The site on this ankyrin repeat domain-containing protein poses a problem of mixed chemistry. Its helices present valines, an alanine, an isoleucine, a leucine and a tryptophan, interspersed with lysine, arginine and glutamate. A binder has to cover the nonpolar surface while leaving those charges either solvated or paired.

Target sequence: MKKPQRSKIKPLNYPVKVLVAWGEAISGNQKIRDWLIKNGYPELGLFCFALRNKEDAREWLMKNGYPHLMALINGGEGNEEAIKWLDKYKFHVMARMAEAIDGNKLAMRWLIDHNYRLFAVLAQKMKVVKDEIEDDNQDPHKISKE

Starting design, a 70-residue minibinder: NENEEMDASMKLWSFMEKAIKAHKDGDSALMQKKIKQLRKVFAKISKDDQEFLKSLFKAMDPEVFDSTFN

Predicted starting complex, target first:
Amino acid sequence: MKKPQRSKIKPLNYPVKVLVAWGEAISGNQKIRDWLIKNGYPELGLFCFALRNKEDAREWLMKNGYPHLMALINGGEGNEEAIKWLDKYKFHVMARMAEAIDGNKLAMRWLIDHNYRLFAVLAQKMKVVKDEIEDDNQDPHKISKE
Amino acid sequence: NENEEMDASMKLWSFMEKAIKAHKDGDSALMQKKIKQLRKVFAKISKDDQEFLKSLFKAMDPEVFDSTFN
Repeated sequence: MKKPQRSKIKPLNYPVKVLVAWGEAISGNQKIRDWLIKNGYPELGLFCFALRNKEDAREWLMKNGYPHLMALINGGEGNEEAIKWLDKYKFHVMARMAEAIDGNKLAMRWLIDHNYRLFAVLAQKMKVVKDEIEDDNQDPHKISKE
Repeated sequence: NENEEMDASMKLWSFMEKAIKAHKDGDSALMQKKIKQLRKVFAKISKDDQEFLKSLFKAMDPEVFDSTFN
């Protein structure tokens, strides 16, 4: 894939107003999600579906030049290779977000301490969504992995 | 700086959401308070940001949008 330096591989270089709107869509505001899709940010709106395990949205993100958004989701689900991929391509803030979504409290503190408050808020909202999905799927509680 | 821009944007969203919720709850006093707070911050942002927020606000709740901007 030929990467434009700014538009497709620089994933969270959106205006603050857009990132704040995205956080509301992530938290479940369907009108904001749909607005994002219709108003030039389809990747951010479809991210909300992909975060909630919608396979066609995940395929869309990969096929349309947003592998970094999928890496954020995969990393937040515990995929360490996705987190290494983010760091390899210099998306260090997104790598810390993925770790924070996966429950790494040091990564969340890192975001706050380095003045990435907006991204800490976004990561927390994504974590709430993933935690709710895990609760619905019956926690493989206790030492399920022995 | 980015923290000030973030704070302003998050305040705008908070005021919008609270105004919309107050409207749906029938709490006209709270709705008007949040609209007044929204207008103060809204007047200080760029025209591009104003148009962005108006478009989104109108999609979220046309009635509260009209009460805020006519």

Nothing here is measured in a lab: the structures are predicted, and each effect is judged from the computed interface.

The starting design meets the target with two helices. Helix 1 reaches target V16, V20, A21, E24, I32, R117 and L118, while helix 3 lies against target K17, V18, K31, I32 and W35. Each variant is made from the best design so far, called the reference, and compared with it.

## Variant 1: F52->E

Binder F52, on helix 3, rests against target K17, V18 and W35. With F52->E, the predicted hold on the target is far looser. The model cannot place the variant reliably, so there are no new contacts to read. A likely cause is the cost of burying a carboxylate against valine and tryptophan, which the nearby lysine apparently cannot offset. The starting design remains the reference.

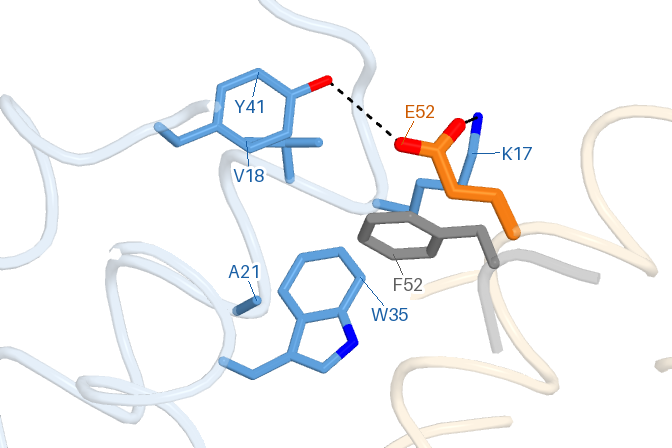
F52->E, with the old side chain in gray, the new one in orange, and target K17, V18, A21, W35 and Y41 in blue. In every panel, a dashed line is a polar contact in that particular model; the discussion ignores those that don't recur across predictions.

## Variant 2: L56->Y

One turn along helix 3, binder L56 touches target I32 and W35. With L56->Y, predicted affinity falls sharply. No dependable bound arrangement emerges, perhaps because the space beside those residues cannot take a long, rigid ring with a polar tip. Leucine stays.

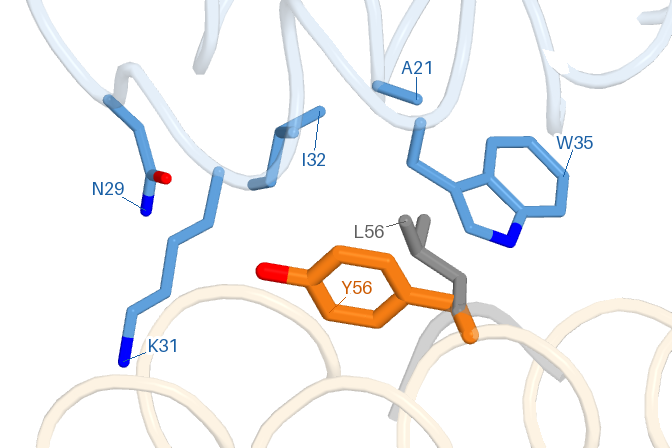
L56->Y, shown with target A21, N29, K31, I32 and W35.

## Variant 3: W13->F

Binder W13, on helix 1, contacts target V20, A21, E24 and I32. Compared with the reference, W13->F is predicted to enhance affinity greatly. Phenylalanine touches the same residues, so the contacts alone do not explain the gain. Its smaller ring may settle into the patch with less strain, and it has no indole NH to satisfy. This variant becomes the reference.

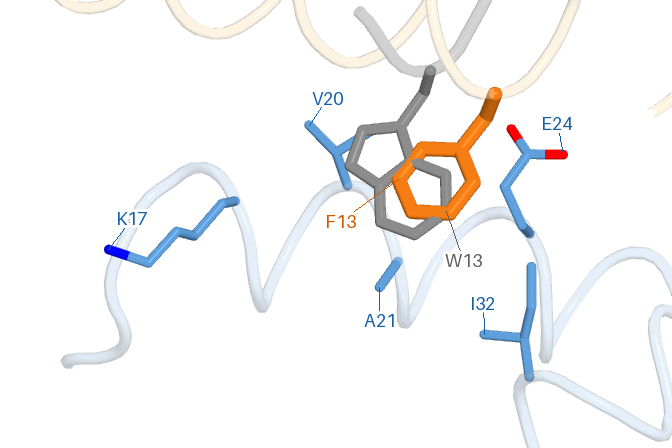
W13->F among target K17, V20, A21, E24 and I32.

## Variant 4: L56->M

L56->M replaces the binder leucine beside target I32 and W35 with a longer, unbranched side chain. The variant's modelled grip is looser than before. Methionine keeps W35 and reaches target A21, but gives up I32. Nonpolar character alone seems insufficient here, and the shifted packing or added flexibility may account for the loss. The edit is dropped.

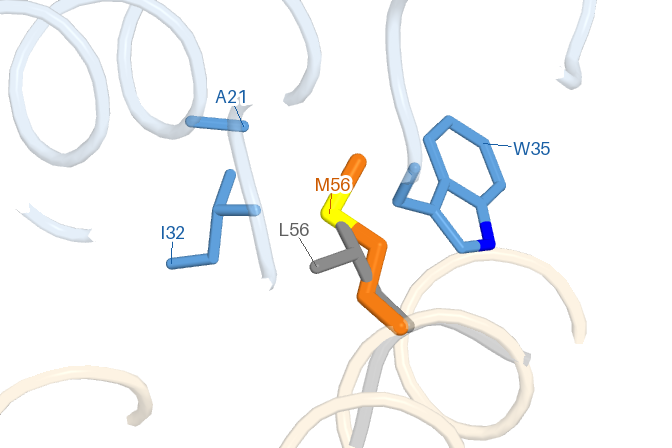
L56->M beside target A21, I32 and W35.

## Variant 5: L56->W

L56->W puts the largest aromatic side chain where binder leucine meets target I32 and W35. The prediction is a large regression from the reference. As with tyrosine, the binder has no trustworthy placement, which suggests that bulk here keeps helix 3 from seating. The reference is unchanged.

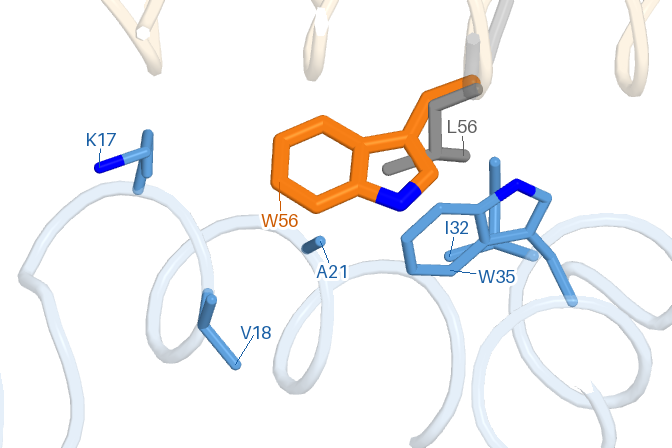
L56->W, shown with target K17, V18, A21, I32 and W35.

## Variant 6: N3->D

Binder N3, near the start of helix 1, only grazes target R117. N3->D adds a negative charge there, and the computed hold is neither appreciably tighter nor looser. Aspartate also stays at the fringe of R117, probably too loosely engaged to profit from the opposite charge. The edit is not kept.

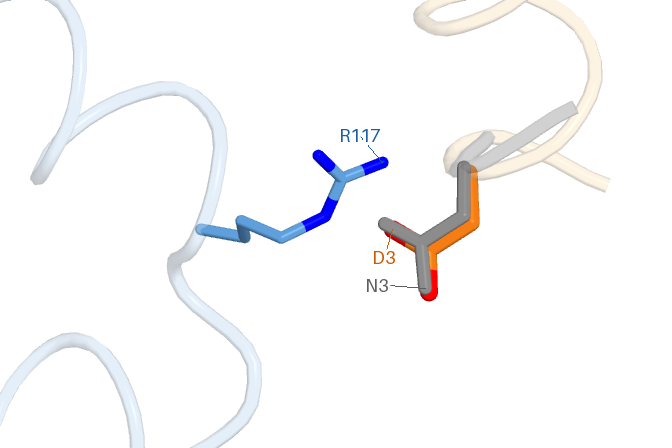
N3->D near target R117.

## Variant 7: F52->V

F52->V swaps the binder ring that touches target K17, V18 and W35 for a small, branched side chain. Predicted affinity stays about where it was. Valine retains only W35, while binder L56 picks up a contact with target A21, which may compensate. Set beside the glutamate result, this suggests that nonpolar character matters more than aromaticity at position 52. The reference keeps F52.

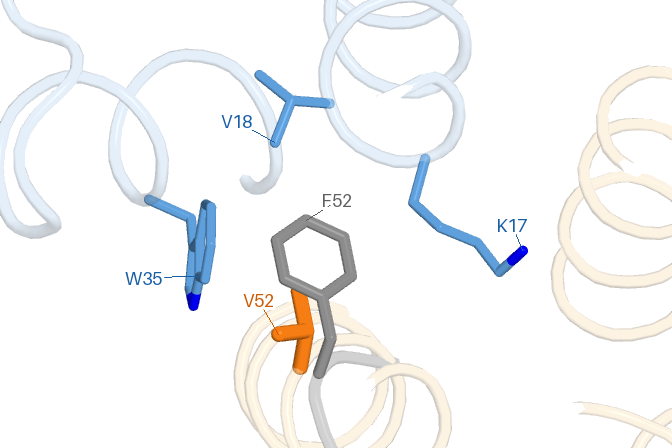
F52->V beside target K17, V18 and W35.

## Variant 8: D7->P

Binder D7, in helix 1, forms a salt bridge with target R117. D7->P is predicted to reduce affinity severely. Proline touches target V16 instead, and the losses spread: binder E2 leaves V16, and binder M6 leaves target R117 and L118. Proline lacks the backbone NH that a helix relies on, so it probably distorts this segment. That effect cannot be separated from the loss of the salt bridge. D7 is retained.

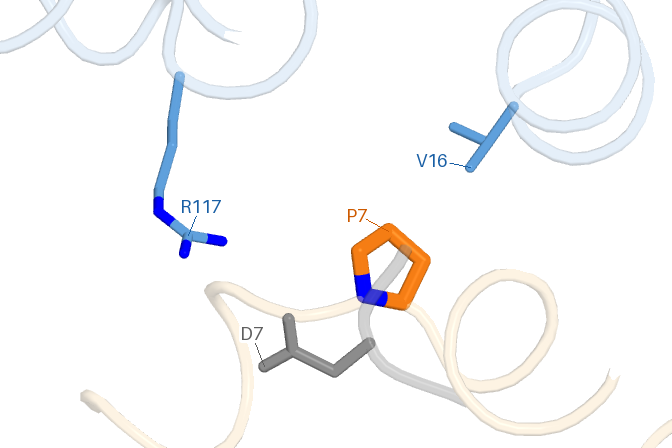
D7->P, shown with target V16 and R117.

## Variant 9: M10->Q

Binder M10, on helix 1, lies against target V20. The M10->Q variant's predicted grip is about as tight as before. Glutamine maintains the contact, plausibly through its methylene groups while the amide stays solvated. The reference keeps methionine.

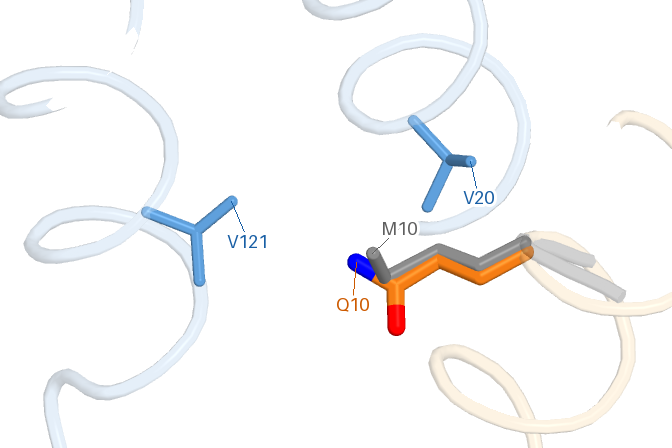
M10->Q, shown with target V20 and V121.

## Variant 10: S55->D

Binder S55, on helix 3, makes a hydrogen bond to target W35. For S55->D, the prediction is essentially no change from the reference. Aspartate preserves the bond and also leans against the tryptophan. Any benefit from that contact may be cancelled by the cost of partly desolvating a charge. Serine stays.

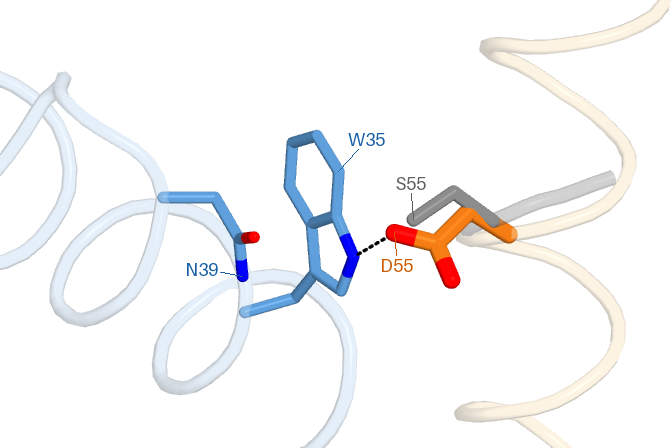
S55->D near target W35 and N39.

## Variant 11: L56->R

L56->R brings a long, positively charged side chain to the binder position facing target I32 and W35. The expected effect is a far looser hold. The model finds no convincing complex. Arginine probably combines excess size with a charge that is costly to bury on a nonpolar surface. The edit is discarded.

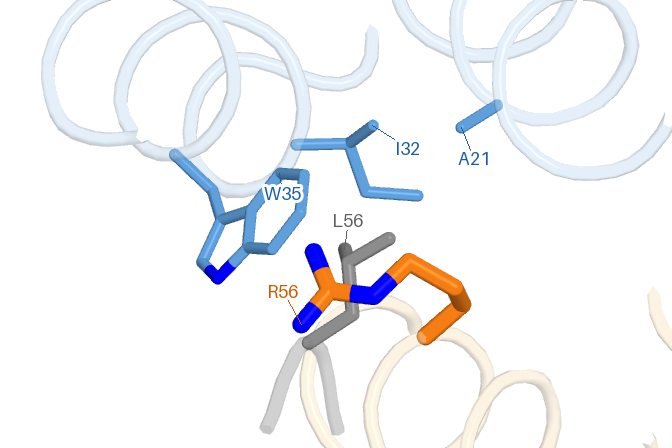
L56->R beside target A21, I32 and W35.

## Variant 12: E2->K

Binder E2, at the tip of helix 1, touches target V16. With the charge reversal E2->K, computed affinity remains roughly level. Lysine makes no persistent contact with the target, which implies that the original contact contributes little. E2 remains in the reference.

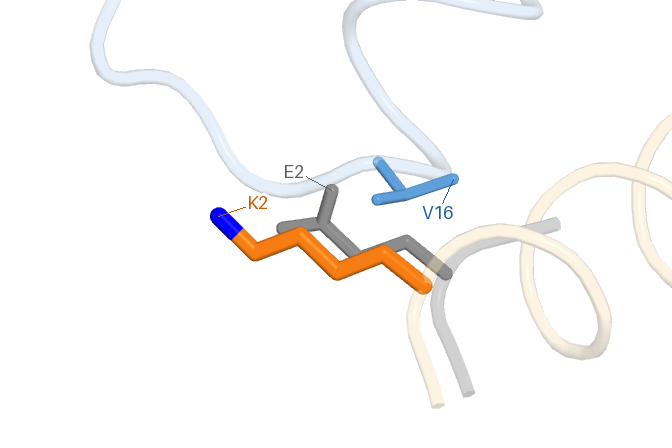
E2->K, shown with target V16.

## Variant 13: E2->D

E2->D keeps the binder's negative charge next to target V16 but shortens the side chain by one methylene. It is predicted to more or less preserve affinity. Aspartate still reaches V16. Since keeping and losing this contact give similar results, position 2 appears permissive. The edit is not carried forward.

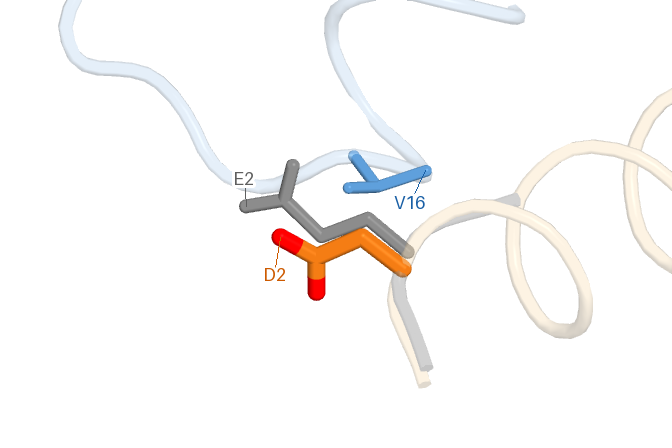
E2->D near target V16.

## Variant 14: L56->V

L56->V shortens the binder side chain that meets target I32 and W35. The variant's modelled grip is tighter than before. Valine holds both contacts with one carbon fewer. A snug space would fit the whole series: valine may let helix 3 sit more comfortably than leucine, methionine reaches too far, and tyrosine, tryptophan and arginine are too large. This variant, carrying F13 and V56, becomes the reference.

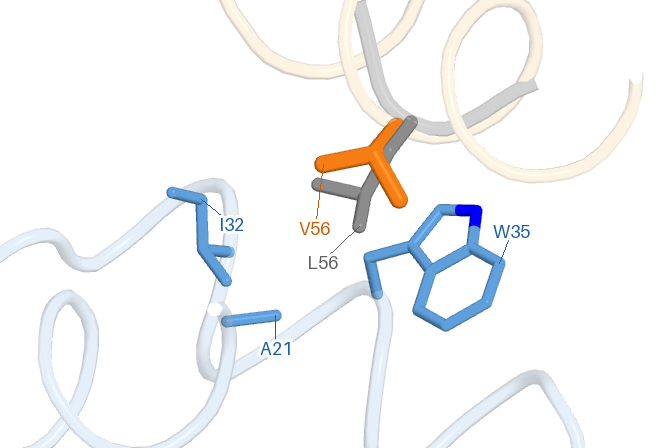
L56->V beside target A21, I32 and W35.

## Variant 15: S9->L

Binder S9, one turn from F13 on helix 1, touches target V20. S9->L is a predicted improvement on the reference. Leucine spans target V16, K17 and V20. Elsewhere, binder F52 gains target A21 and binder M6 loses target V121, hinting at a small shift in seating. The gain probably comes from covering nonpolar surface that serine leaves open, perhaps including the hydrocarbon stem of the lysine. L9 joins the reference.

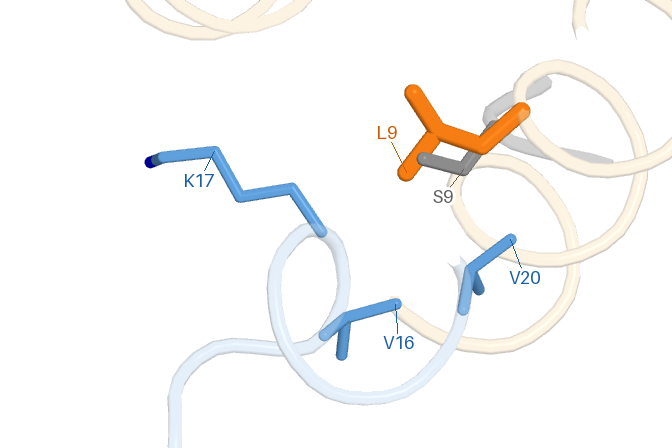
S9->L among target V16, K17 and V20.

## Variant 16: N3->L

N3->L places a nonpolar side chain where binder asparagine just brushes target R117. The computed hold is about the same. Leucine does settle against the arginine, but a contact at this edge may be too exposed to add much. The reference keeps N3.

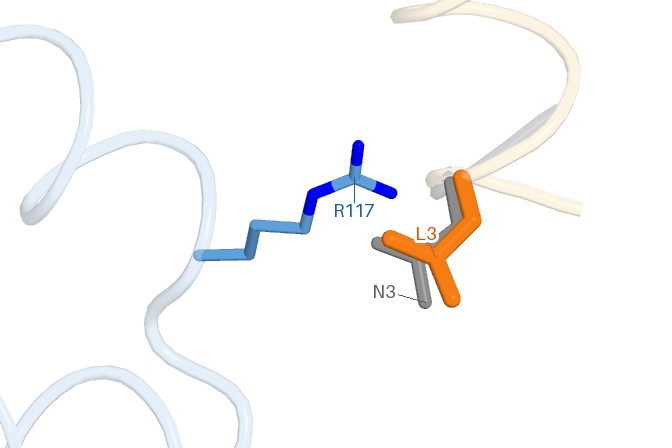
N3->L near target R117.

## Variant 17: F13->V

Binder F13 contacts target V20, A21, E24 and I32. With F13->V, predicted affinity falls steeply. Valine touches only E24, apparently too short to reach the nonpolar partners. Taken with the tryptophan comparison, this points to a preferred size at position 13, close to that of a single aromatic ring. F13 is retained.

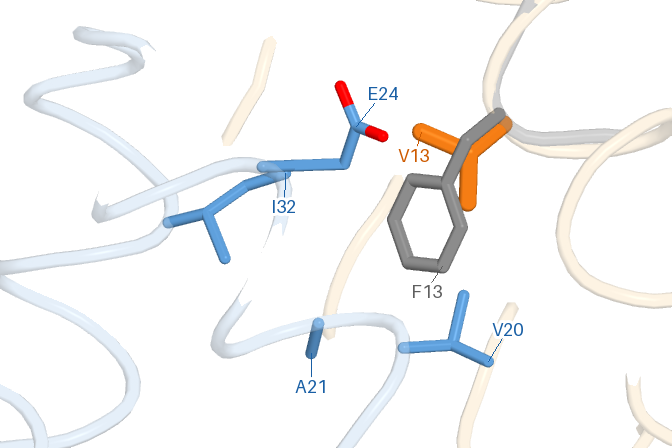
F13->V among target V20, A21, E24 and I32.

## The final design

The best design in the series is S9->L/W13->F/L56->V. It is predicted to bind far better than the starting design, and its interface is modelled with confidence.

Final sequence: NENEEMDALMKLFSFMEKAIKAHKDGDSALMQKKIKQLRKVFAKISKDDQEFLKSVFKAMDPEVFDSTFN

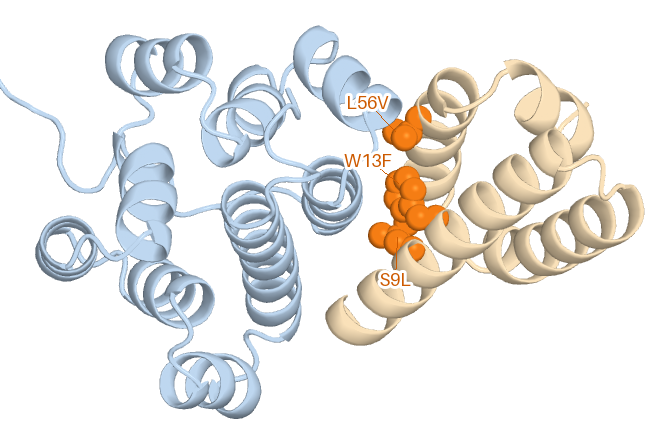
The whole final complex, with the target in pale blue, the binder in pale orange, and the side chains that differ from the start as orange spheres.

## What this target wants from a binder

The predictions favor a nonpolar core at binder positions 9, 13, 52 and 56, with each side chain sized to its place. On helix 1, phenylalanine at 13 covers target V20, A21, E24 and I32, and both tryptophan and valine fare far worse. Leucine at 9 does better than serine, extending the coverage to target V16 and K17.

On helix 3, the predictions favor a compact, branched residue at 56 against target I32 and W35. Valine ranks above leucine and leucine above methionine, while tyrosine, tryptophan and arginine are strongly disfavored. Position 52 is more forgiving of size, accepting phenylalanine or valine, but not glutamate.

Around this core, the final model has salt bridges from binder D7 to target R117 and from binder D49 to target K17, and hydrogen bonds from binder S55 to target W35 and from binder E17 to target N29. No variant isolates their worth, or the cost of binder E17 lying near the like charge of target E24. The edits tried at binder positions 2, 3, 10 and 55 make little predicted difference. The choices the predictions most clearly argue against are bulk at 56, a negative charge at 52, a poorly sized side chain at 13, and proline at 7.